The target is a DUF1919 domain-containing protein from Campylobacter coli.

Target sequence: MISIFSNNCIAGFLYCDYKIKFLSPTINLQLTPVDFIKMCSHLDYYLSLEIKEIKVDDKVLSKFKDVGGGNNINFPVGMLGDLMIFFQHYKNINEAIEKWNYRKNRIVKKKYIIMNYINYEAYPCHKDFQEIIAMFKEVPYEKKFFYILLKI

Starting binder sequence: SELDMLIWVYENGGKNILINPSKLLAIIFRDMKDKDEDTRKLARKAYDAILKSGMYDPKELREGVKNALAGKKSEEAHQLKVLKKIMDDQ

Co-folded model of the target and the binder:
């Protein structure tokens, strides 16, 4: 068994297709590529923190656009330390926290796949994009992957 | 341009960079037909970089060509297929 961490819904889709109960907390949610890389670079630290709900304001909306999101957020948003989590497929923050904590306790220690997803179009400055790839290379897990969406 | 980024990625990104080959080839085929000669040359350079990278086996490239010509398949489906392969190679 292996714990798959992703900043989009892909881990959940895999677990469902293989009929495996979820083995990581990153299910049905989004993080920016940078926040996800930070989380995976310090995974034990971030997993020790509690999720705290935040109000949706212009800063939150701006950051949601970085994950390819629209102009409206009708789902709970939480902070995990300095990381922003968009709980896109959850009814409320209490459900999101409950499922995060339950699935966190199911993590298979030391058997991780890290799947980072980036929308190339969100980073028109190649320098910023290249810096994100440089950050990704420092993630301390061998089975780490960087998936680039090309729009066409 | 997308071609400049693609060349950079295959020259600098390492083995764990994943891109949908149908999307990749669609961009390259589009730009091989561009009116601008420099764009056409860059498209051929990008194609050569992909071949030299060794990141795609012949089956993936053939499937990518087929999908690029058909103009189809969601990015979500491709990411899932790749993740399944990674999982199965455990």
């Amino acid at each position: 068994m292996i714990s798959i961490f992703s900043n989009n819904c892909i881990a959940g889709f895999l677990y469902c297709d293989y009929k495996i109960k979820f083995l990581s907390p990153t299910i049905n949610l989004q993080l920016t590529p940078v926040d996800f890389i930070k989380m995976c670079s310090h995974l034990d630290y971030y997993l020790s923190l509690e999720i705290k709900e935040i109000k949706v304001d212009d800063k939150v909306l701006s950051k949601f656009k970085d994950v390819g999101g629209g102009n409206n957020i009708n789902f709970p948003v939480g902070m995990l330390g300095d990381l922003m989590i968009f709980f896109q497929h959850y009814k409320n923050i209490n459900e999101a926290i409950e499922k995060w904590n339950y699935r966190k306790n199911r993590i298979v220690k030391k058997k991780y796949i890290i799947m980072n997803y980036i929308n190339y179009e969100a980073y028109p400055c190649h320098k910023d994009f290249q810096e994100i790839i440089a950050m990704f290379k420092e993630v301390p897990y061998e089975k780490k992957f960087f998936y680039i969406l090309l729009k066409i | 341009s997308e071609l400049d980024m693609l060349i950079w990625v295959y020259e600098n990104g390492g083995k764990n960079i994943l891109i949908n080959p149908s999307k990749l080839l669609a961009i390259i085929f589009r730009d091989m037909k561009d009116k601008d000669e420099d764009t056409r040359k860059l498209a051929r350079k990008a194609y050569d970089a992909i071949l030299k990278s060794g990141m795609y086996d012949p089956k993936e490239l053939r499937e990518g060509v087929k999908n690029a010509l058909a103009g189809k398949k969601s990015e979500e489906a491709h990411q899932l297929k790749v993740l399944k392969k990674i999982m199965d190679d455990q």

All structures and outcomes here were computed, so "stronger" and "weaker" describe predicted interface quality, untested by experiment.

## Mutant 1: I86R

I86R was computed to be strongly unfavorable. In the binder's helix 5, I86 had rested against target I113 and F145, whereas arginine found no lasting partner. Binder E75 also lost its contacts. A long, charged side chain was probably a poor match for that nonpolar patch, and the starting design remained the parent.

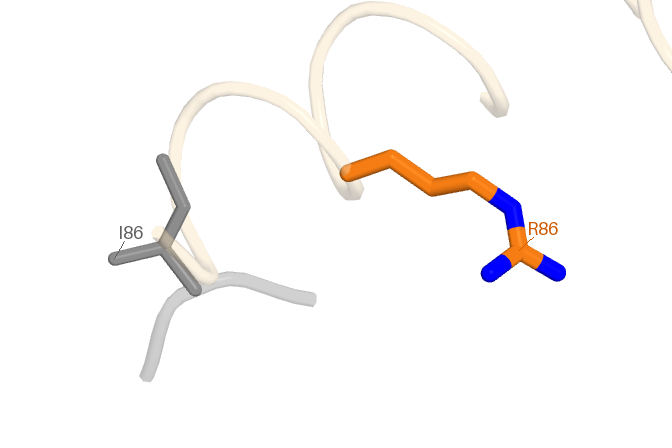
I86R with the old binder overlaid on the new pose, the old side chain gray and the new one orange; target residues, blue in the close-ups, are too distant to appear here. Here and below, any dashes link polar atoms that lie close in one sampled model; the text counts only contacts that most of the models share.

## Mutant 2: V9I and L24F

The calculation favored V9I with L24F. In helix 1, valine had touched target I148, and the larger isoleucine reached F129 as well. Position 24, in helix 2, only grazed target L150 with either side chain. Fuller hydrophobic packing at position 9 was a plausible explanation, although the mutations were not separated here. This mutant became the parent.

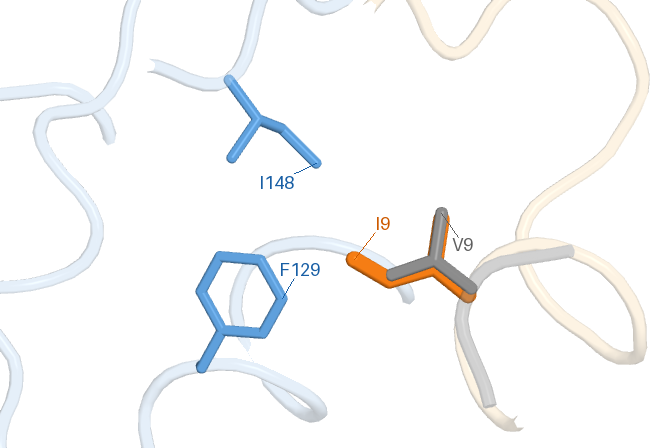
V9I beside target F129 and I148.

## Mutant 3: K23L and L80I

Combining K23L and L80I gave a predicted loss. Leucine at 23, in helix 2, still met target I152 but could not replace lysine's hydrogen bond to the L150 backbone. In helix 5, isoleucine at 80 kept target I10 and F13 but lost L14, perhaps because it branches closer to the backbone than leucine. Either could have been responsible, and neither was kept.

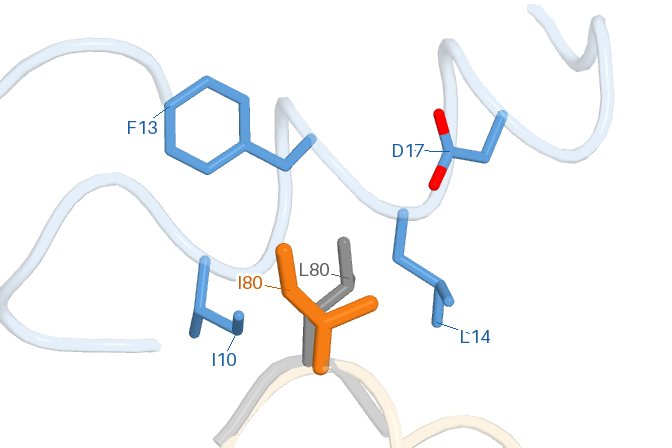
L80I with target I10, F13, L14 and D17.

## Mutant 4: I9V and M87L

The mutant carrying I9V and M87L was inferior by the score. Going back to valine removed the contact with target F129. Leucine at 87, in helix 5, retained methionine's contacts with target L14 and Y18 and added I2, while neighboring binder I86 lost target I113. The result fitted a preference for isoleucine at 9, but M87L could also have contributed. The parent was unchanged.

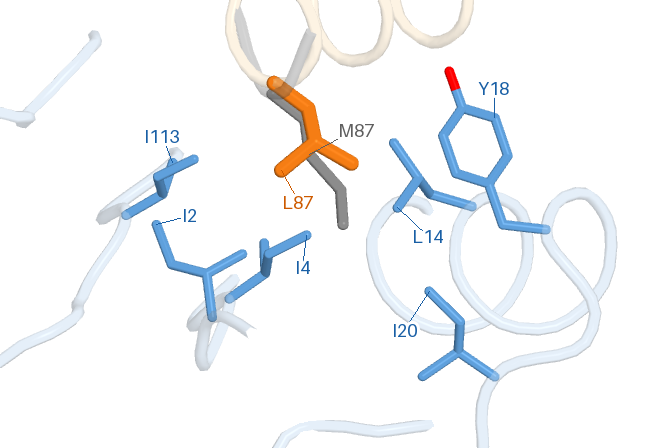
M87L among target I2, I4, L14, Y18, I20 and I113.

## Mutant 5: N12W

N12W was expected to be a much weaker binder and was dropped. This helix 1 position kept its backbone hydrogen bond to target K137, and tryptophan added contacts with I133 and A134. However, binder M5 lost target F129, and binder I9 traded I148 for L150. The bulky ring may have shifted the helix at the expense of its existing packing.

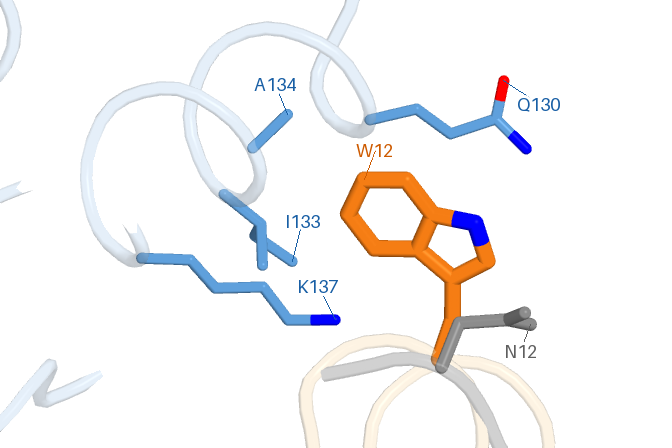
N12W near target Q130, I133, A134 and K137.

## Mutant 6: E75L and I86V

Together, E75L and I86V produced a large predicted loss. Both lay in helix 5, where E75 had hydrogen bonded to target Y147 and touched L149, and I86 had covered target I113 and F145. Leucine lacks the polar group, and valine offers less nonpolar surface. The mutant could not be placed reliably on the target, so no new contacts could be read or the blame divided. It was discarded.

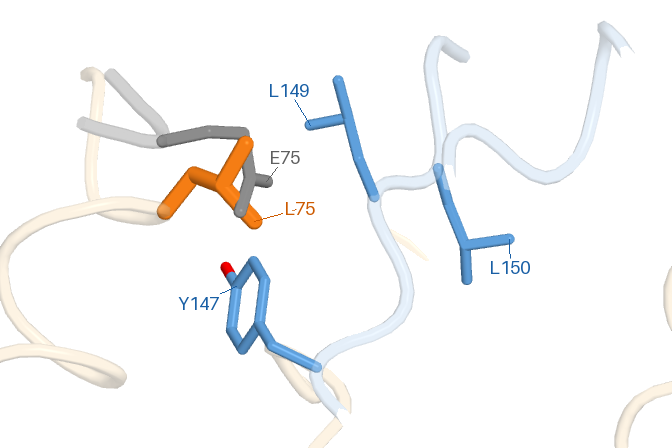
E75L with target Y147, L149 and L150.

## Mutant 7: I19V and K84A

The calculation strongly disfavored I19V with K84A. In the binder loop after helix 1, I19 had spanned target I148 and L150, but valine reached only I148. In helix 5, K84 had lain against target D17 and Y18, forming a salt bridge with D17; alanine offered only a backbone hydrogen bond to Y18. Shortening either side chain could have been costly, and the parent kept both.

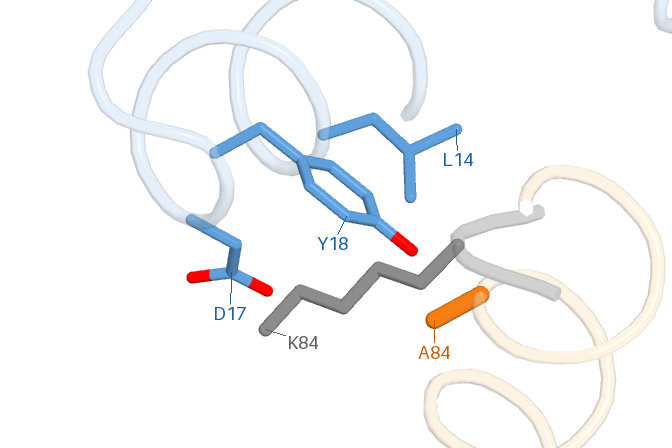
K84A beside target L14, D17 and Y18.

## Mutant 8: K84L

On its own, K84L was far inferior by the score and was rejected. No dependable bound arrangement emerged. Leucine could in principle imitate the nonpolar stem of lysine, but not its charge pairing with target D17. Since alanine had also lacked that charge, the salt bridge looked like an important part of this position's role.

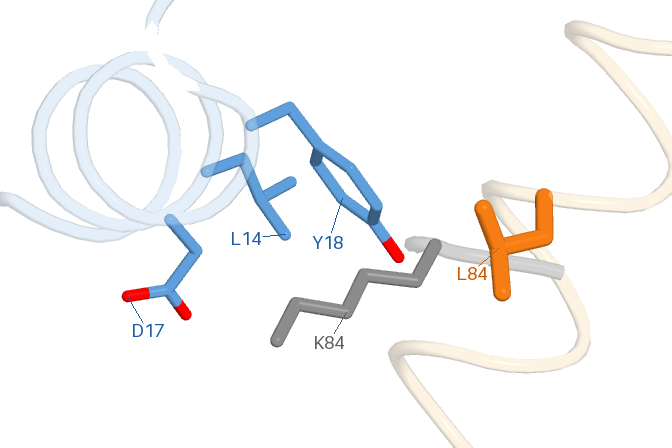
K84L with target L14, D17 and Y18.

## Mutant 9: L18Q and I19A

L18Q plus I19A was computed to be highly unfavorable, so the parent stayed. Binder L18 had formed backbone hydrogen bonds with target F146 and I148, like an added β-strand, while its side chain lay on F145 and Y147. Binder I19 had covered target I148 and L150. The mutant's position on the target was too uncertain to interpret. One polar and one very small side chain probably left too little hydrophobic support for the strand pairing.

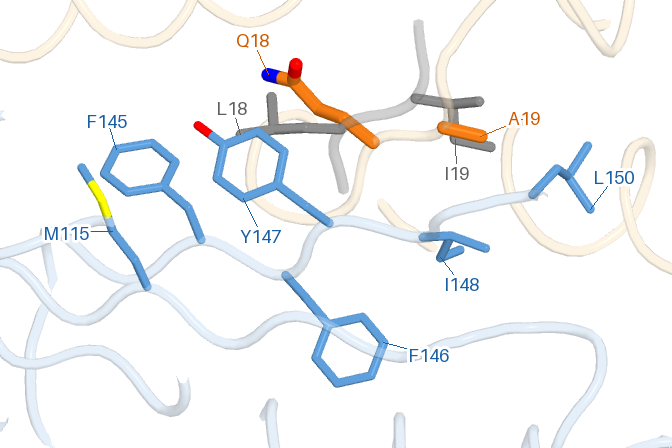
L18Q and I19A along target M115 and the F145 to L150 stretch.

## Mutant 10: Q79Y

Q79Y was expected to be a weaker binder. In helix 5, tyrosine preserved glutamine's hydrogen bond to target N8 and its contacts with I10 and Y147, and added Y117. Yet binder L80 lost target I10 and L14, and binder L18 lost target M115. Accommodating the ring seemed to disturb the surrounding hydrophobic fit, and glutamine was retained.

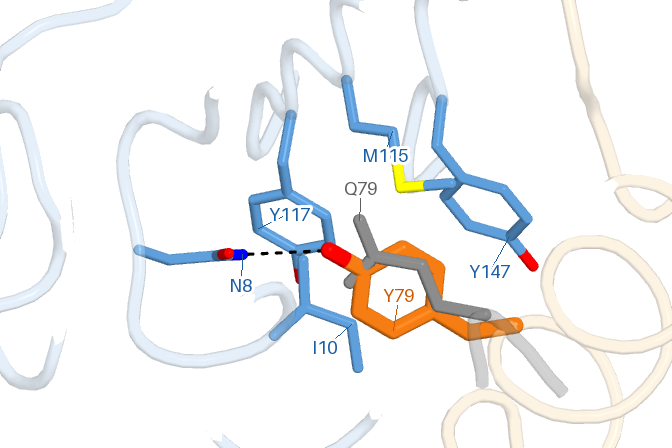
Q79Y among target N8, I10, M115, Y117 and Y147.

## Mutant 11: N16R and H78F

N16R with H78F was disfavored by the calculation. Arginine at loop position 16 kept the backbone pairing with target F146, moved the side-chain hydrogen bond from the backbone of K144 to that of E142, and added an E142 salt bridge and an F136 contact. In helix 5, phenylalanine still touched target Y147 but lacked histidine's hydrogen bond to it. The original hydrogen bonds may have been worth more than the additions, though neither mutation was tested alone. Both were left behind.

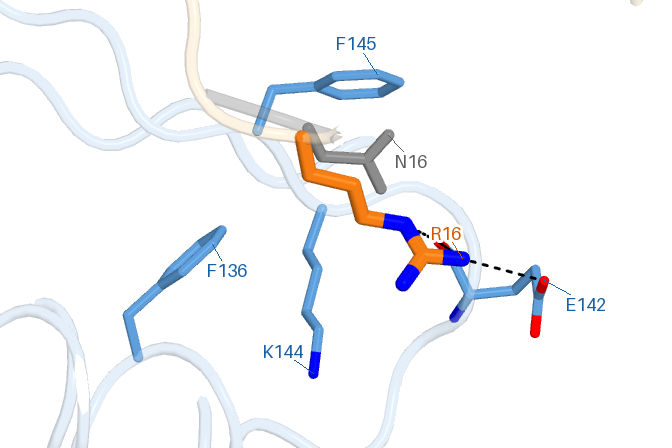
N16R with target F136, E142, K144 and F145.

## Mutant 12: M87K

A large predicted loss followed from M87K, and it was not kept. Methionine had nestled against target L14 and Y18, while the lysine mutant yielded no trustworthy complex. The two side chains are similarly long and flexible, so the likely problem was putting a charge into a mostly hydrophobic site.

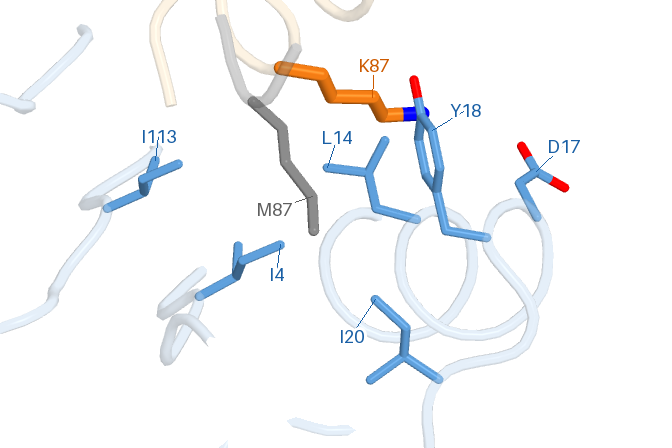
M87K near target I4, L14, D17, Y18, I20 and I113.

## Mutant 13: F24A and E75K

F24A with E75K was superior by the score and became the parent. Alanine at 24 was as marginal to target L150 as phenylalanine had been. Lysine at 75 gave up glutamate's hydrogen bond to target Y147 and contact with L149, without a consistent replacement. Elsewhere, binder L6 and I27 picked up target L150, and binder M87 reached target I4. The mutated residues' own contacts did not explain the gain, which may have come from a small resettling of the binder.

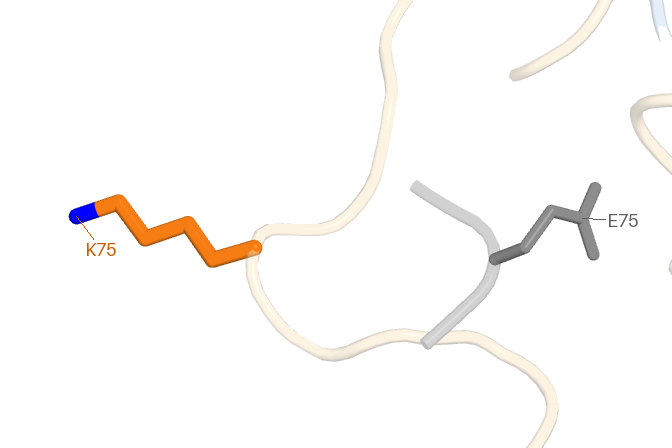
E75K with the old binder overlaid on the new pose, and no target residue near enough to draw.

## Mutant 14: W8F

W8F was expected to be a stronger binder and was carried forward. In helix 1, phenylalanine touched target Q130 and I133 just as tryptophan had. Around it, binder I9 gained target I133, binder A26 met I152, and binder K23 hydrogen bonded to the I152 backbone, although binder L6 lost L150. The smaller ring perhaps let the neighboring residues settle more closely.

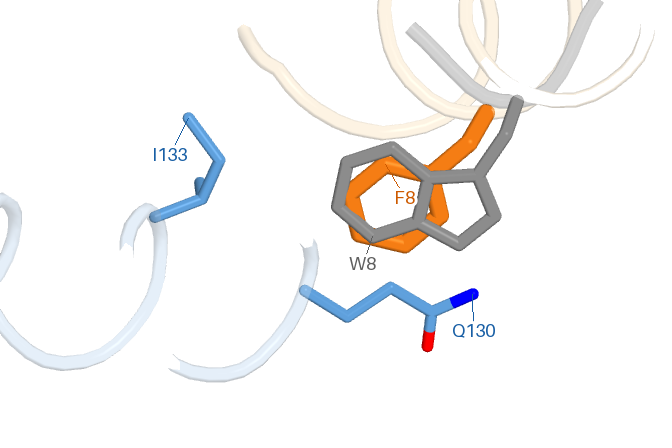
W8F against target Q130 and I133.

## Mutant 15: N20D

N20D was computed to be about neutral, and the parent stood. This loop position only brushed target Y147 as either asparagine or aspartate, which probably explained why the added charge mattered little. The hydrogen bond from binder K23 to the target I152 backbone disappeared without an evident penalty.

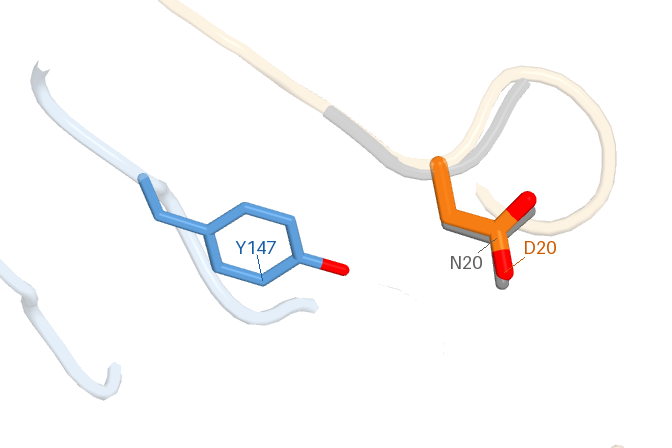
N20D next to target Y147.

## Mutant 16: L18K and M87I

The pair L18K and M87I was computed to be unfavorable and was set aside. Lysine at 18 maintained the backbone pairing and the contacts with target F145 and Y147, but brought a charge to an aromatic surface. Isoleucine at 87 kept target I4, L14 and I113 but lost I2, and binder L83 lost target I4. Either the charge or the shorter, branched side chain might have accounted for the result.

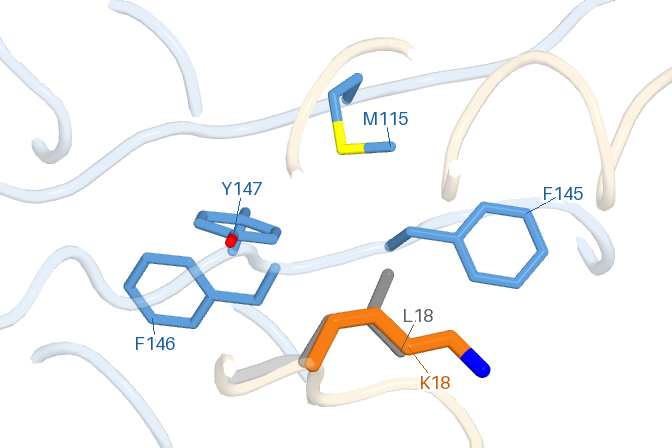
L18K with target M115, F145, F146 and Y147.

## Mutant 17: K75E

Reversing the charge again with K75E gave a predicted loss, so lysine stayed. Lysine had no persistent target partner, whereas glutamate touched target Y147 and L149 and hydrogen bonded to the L150 backbone. Meanwhile, binder I17, I19 and L83 lost target F146, L150 and I4, respectively. Glutamate's local contacts may have come at the cost of hydrophobic packing elsewhere. This single mutation suggested that E75K had contributed to the gain in mutant 13.

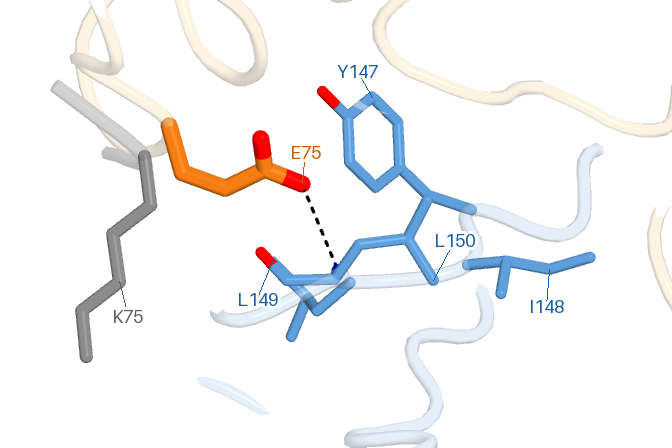
K75E beside target Y147, I148, L149 and L150.

## Mutant 18: E2F and L80S

With E2F and L80S, the design was inferior by the score. In helix 1, phenylalanine removed a negative charge near target E121 and met Y120 and L150. Serine at 80, however, kept none of leucine's contacts with target I10, F13 and L14. Uncovering that hydrophobic patch was the likelier cause, though the effect of E2F alone remained unknown. Neither was adopted.

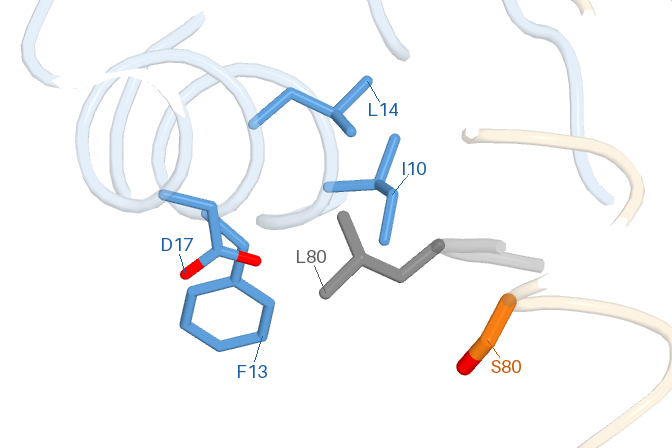
L80S with target I10, F13, L14 and D17.

## What the predictions favored

The best design was mutant 14, carrying W8F, V9I, L24A and E75K relative to the start. It was expected to be a much stronger binder than the starting design, and its interface was modelled with confidence.

Final binder sequence: SELDMLIFIYENGGKNILINPSKALAIIFRDMKDKDEDTRKLARKAYDAILKSGMYDPKELREGVKNALAGKKSKEAHQLKVLKKIMDDQ

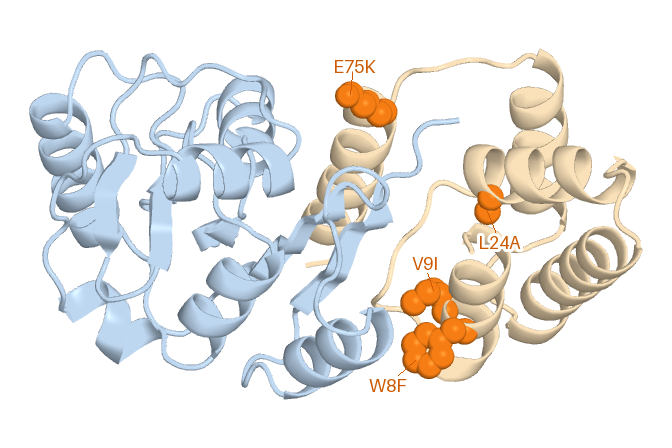
The final complex, with the target pale blue, the binder pale orange and the side chains that differ from the start shown as orange spheres.

The predictions favored a binder that paired its backbone with the target strand at F146 and I148, using N16 and L18, with hydrophobic side chains at binder positions 17 to 19. Binder helix 1 covered target F129, I133 and I148, and did best with phenylalanine at 8 and isoleucine at 9. Helix 2 touched target L150 and I152, while position 24 needed no bulk.

On helix 5, the calculation favored nonpolar L80, L83, I86 and M87 over the target surface formed by I4, I10, F13, L14, I113 and F145. Beside them, the best design retained binder K84 for the salt bridge to target D17, and binder H78 and Q79 for hydrogen bonds to target Y147 and N8. Lysine was preferred to glutamate at 75 despite having no regular partner.

The clearest things to avoid, by these predictions, were a positive charge at binder 86 or 87, loss of the charge at 84, and large rings at 12 or 79. Paired mutations also argued, less directly, against polar or smaller residues at 18, 19 and 80. New contacts at a mutated position were no guarantee of a predicted gain, especially when hydrophobic packing was lost elsewhere.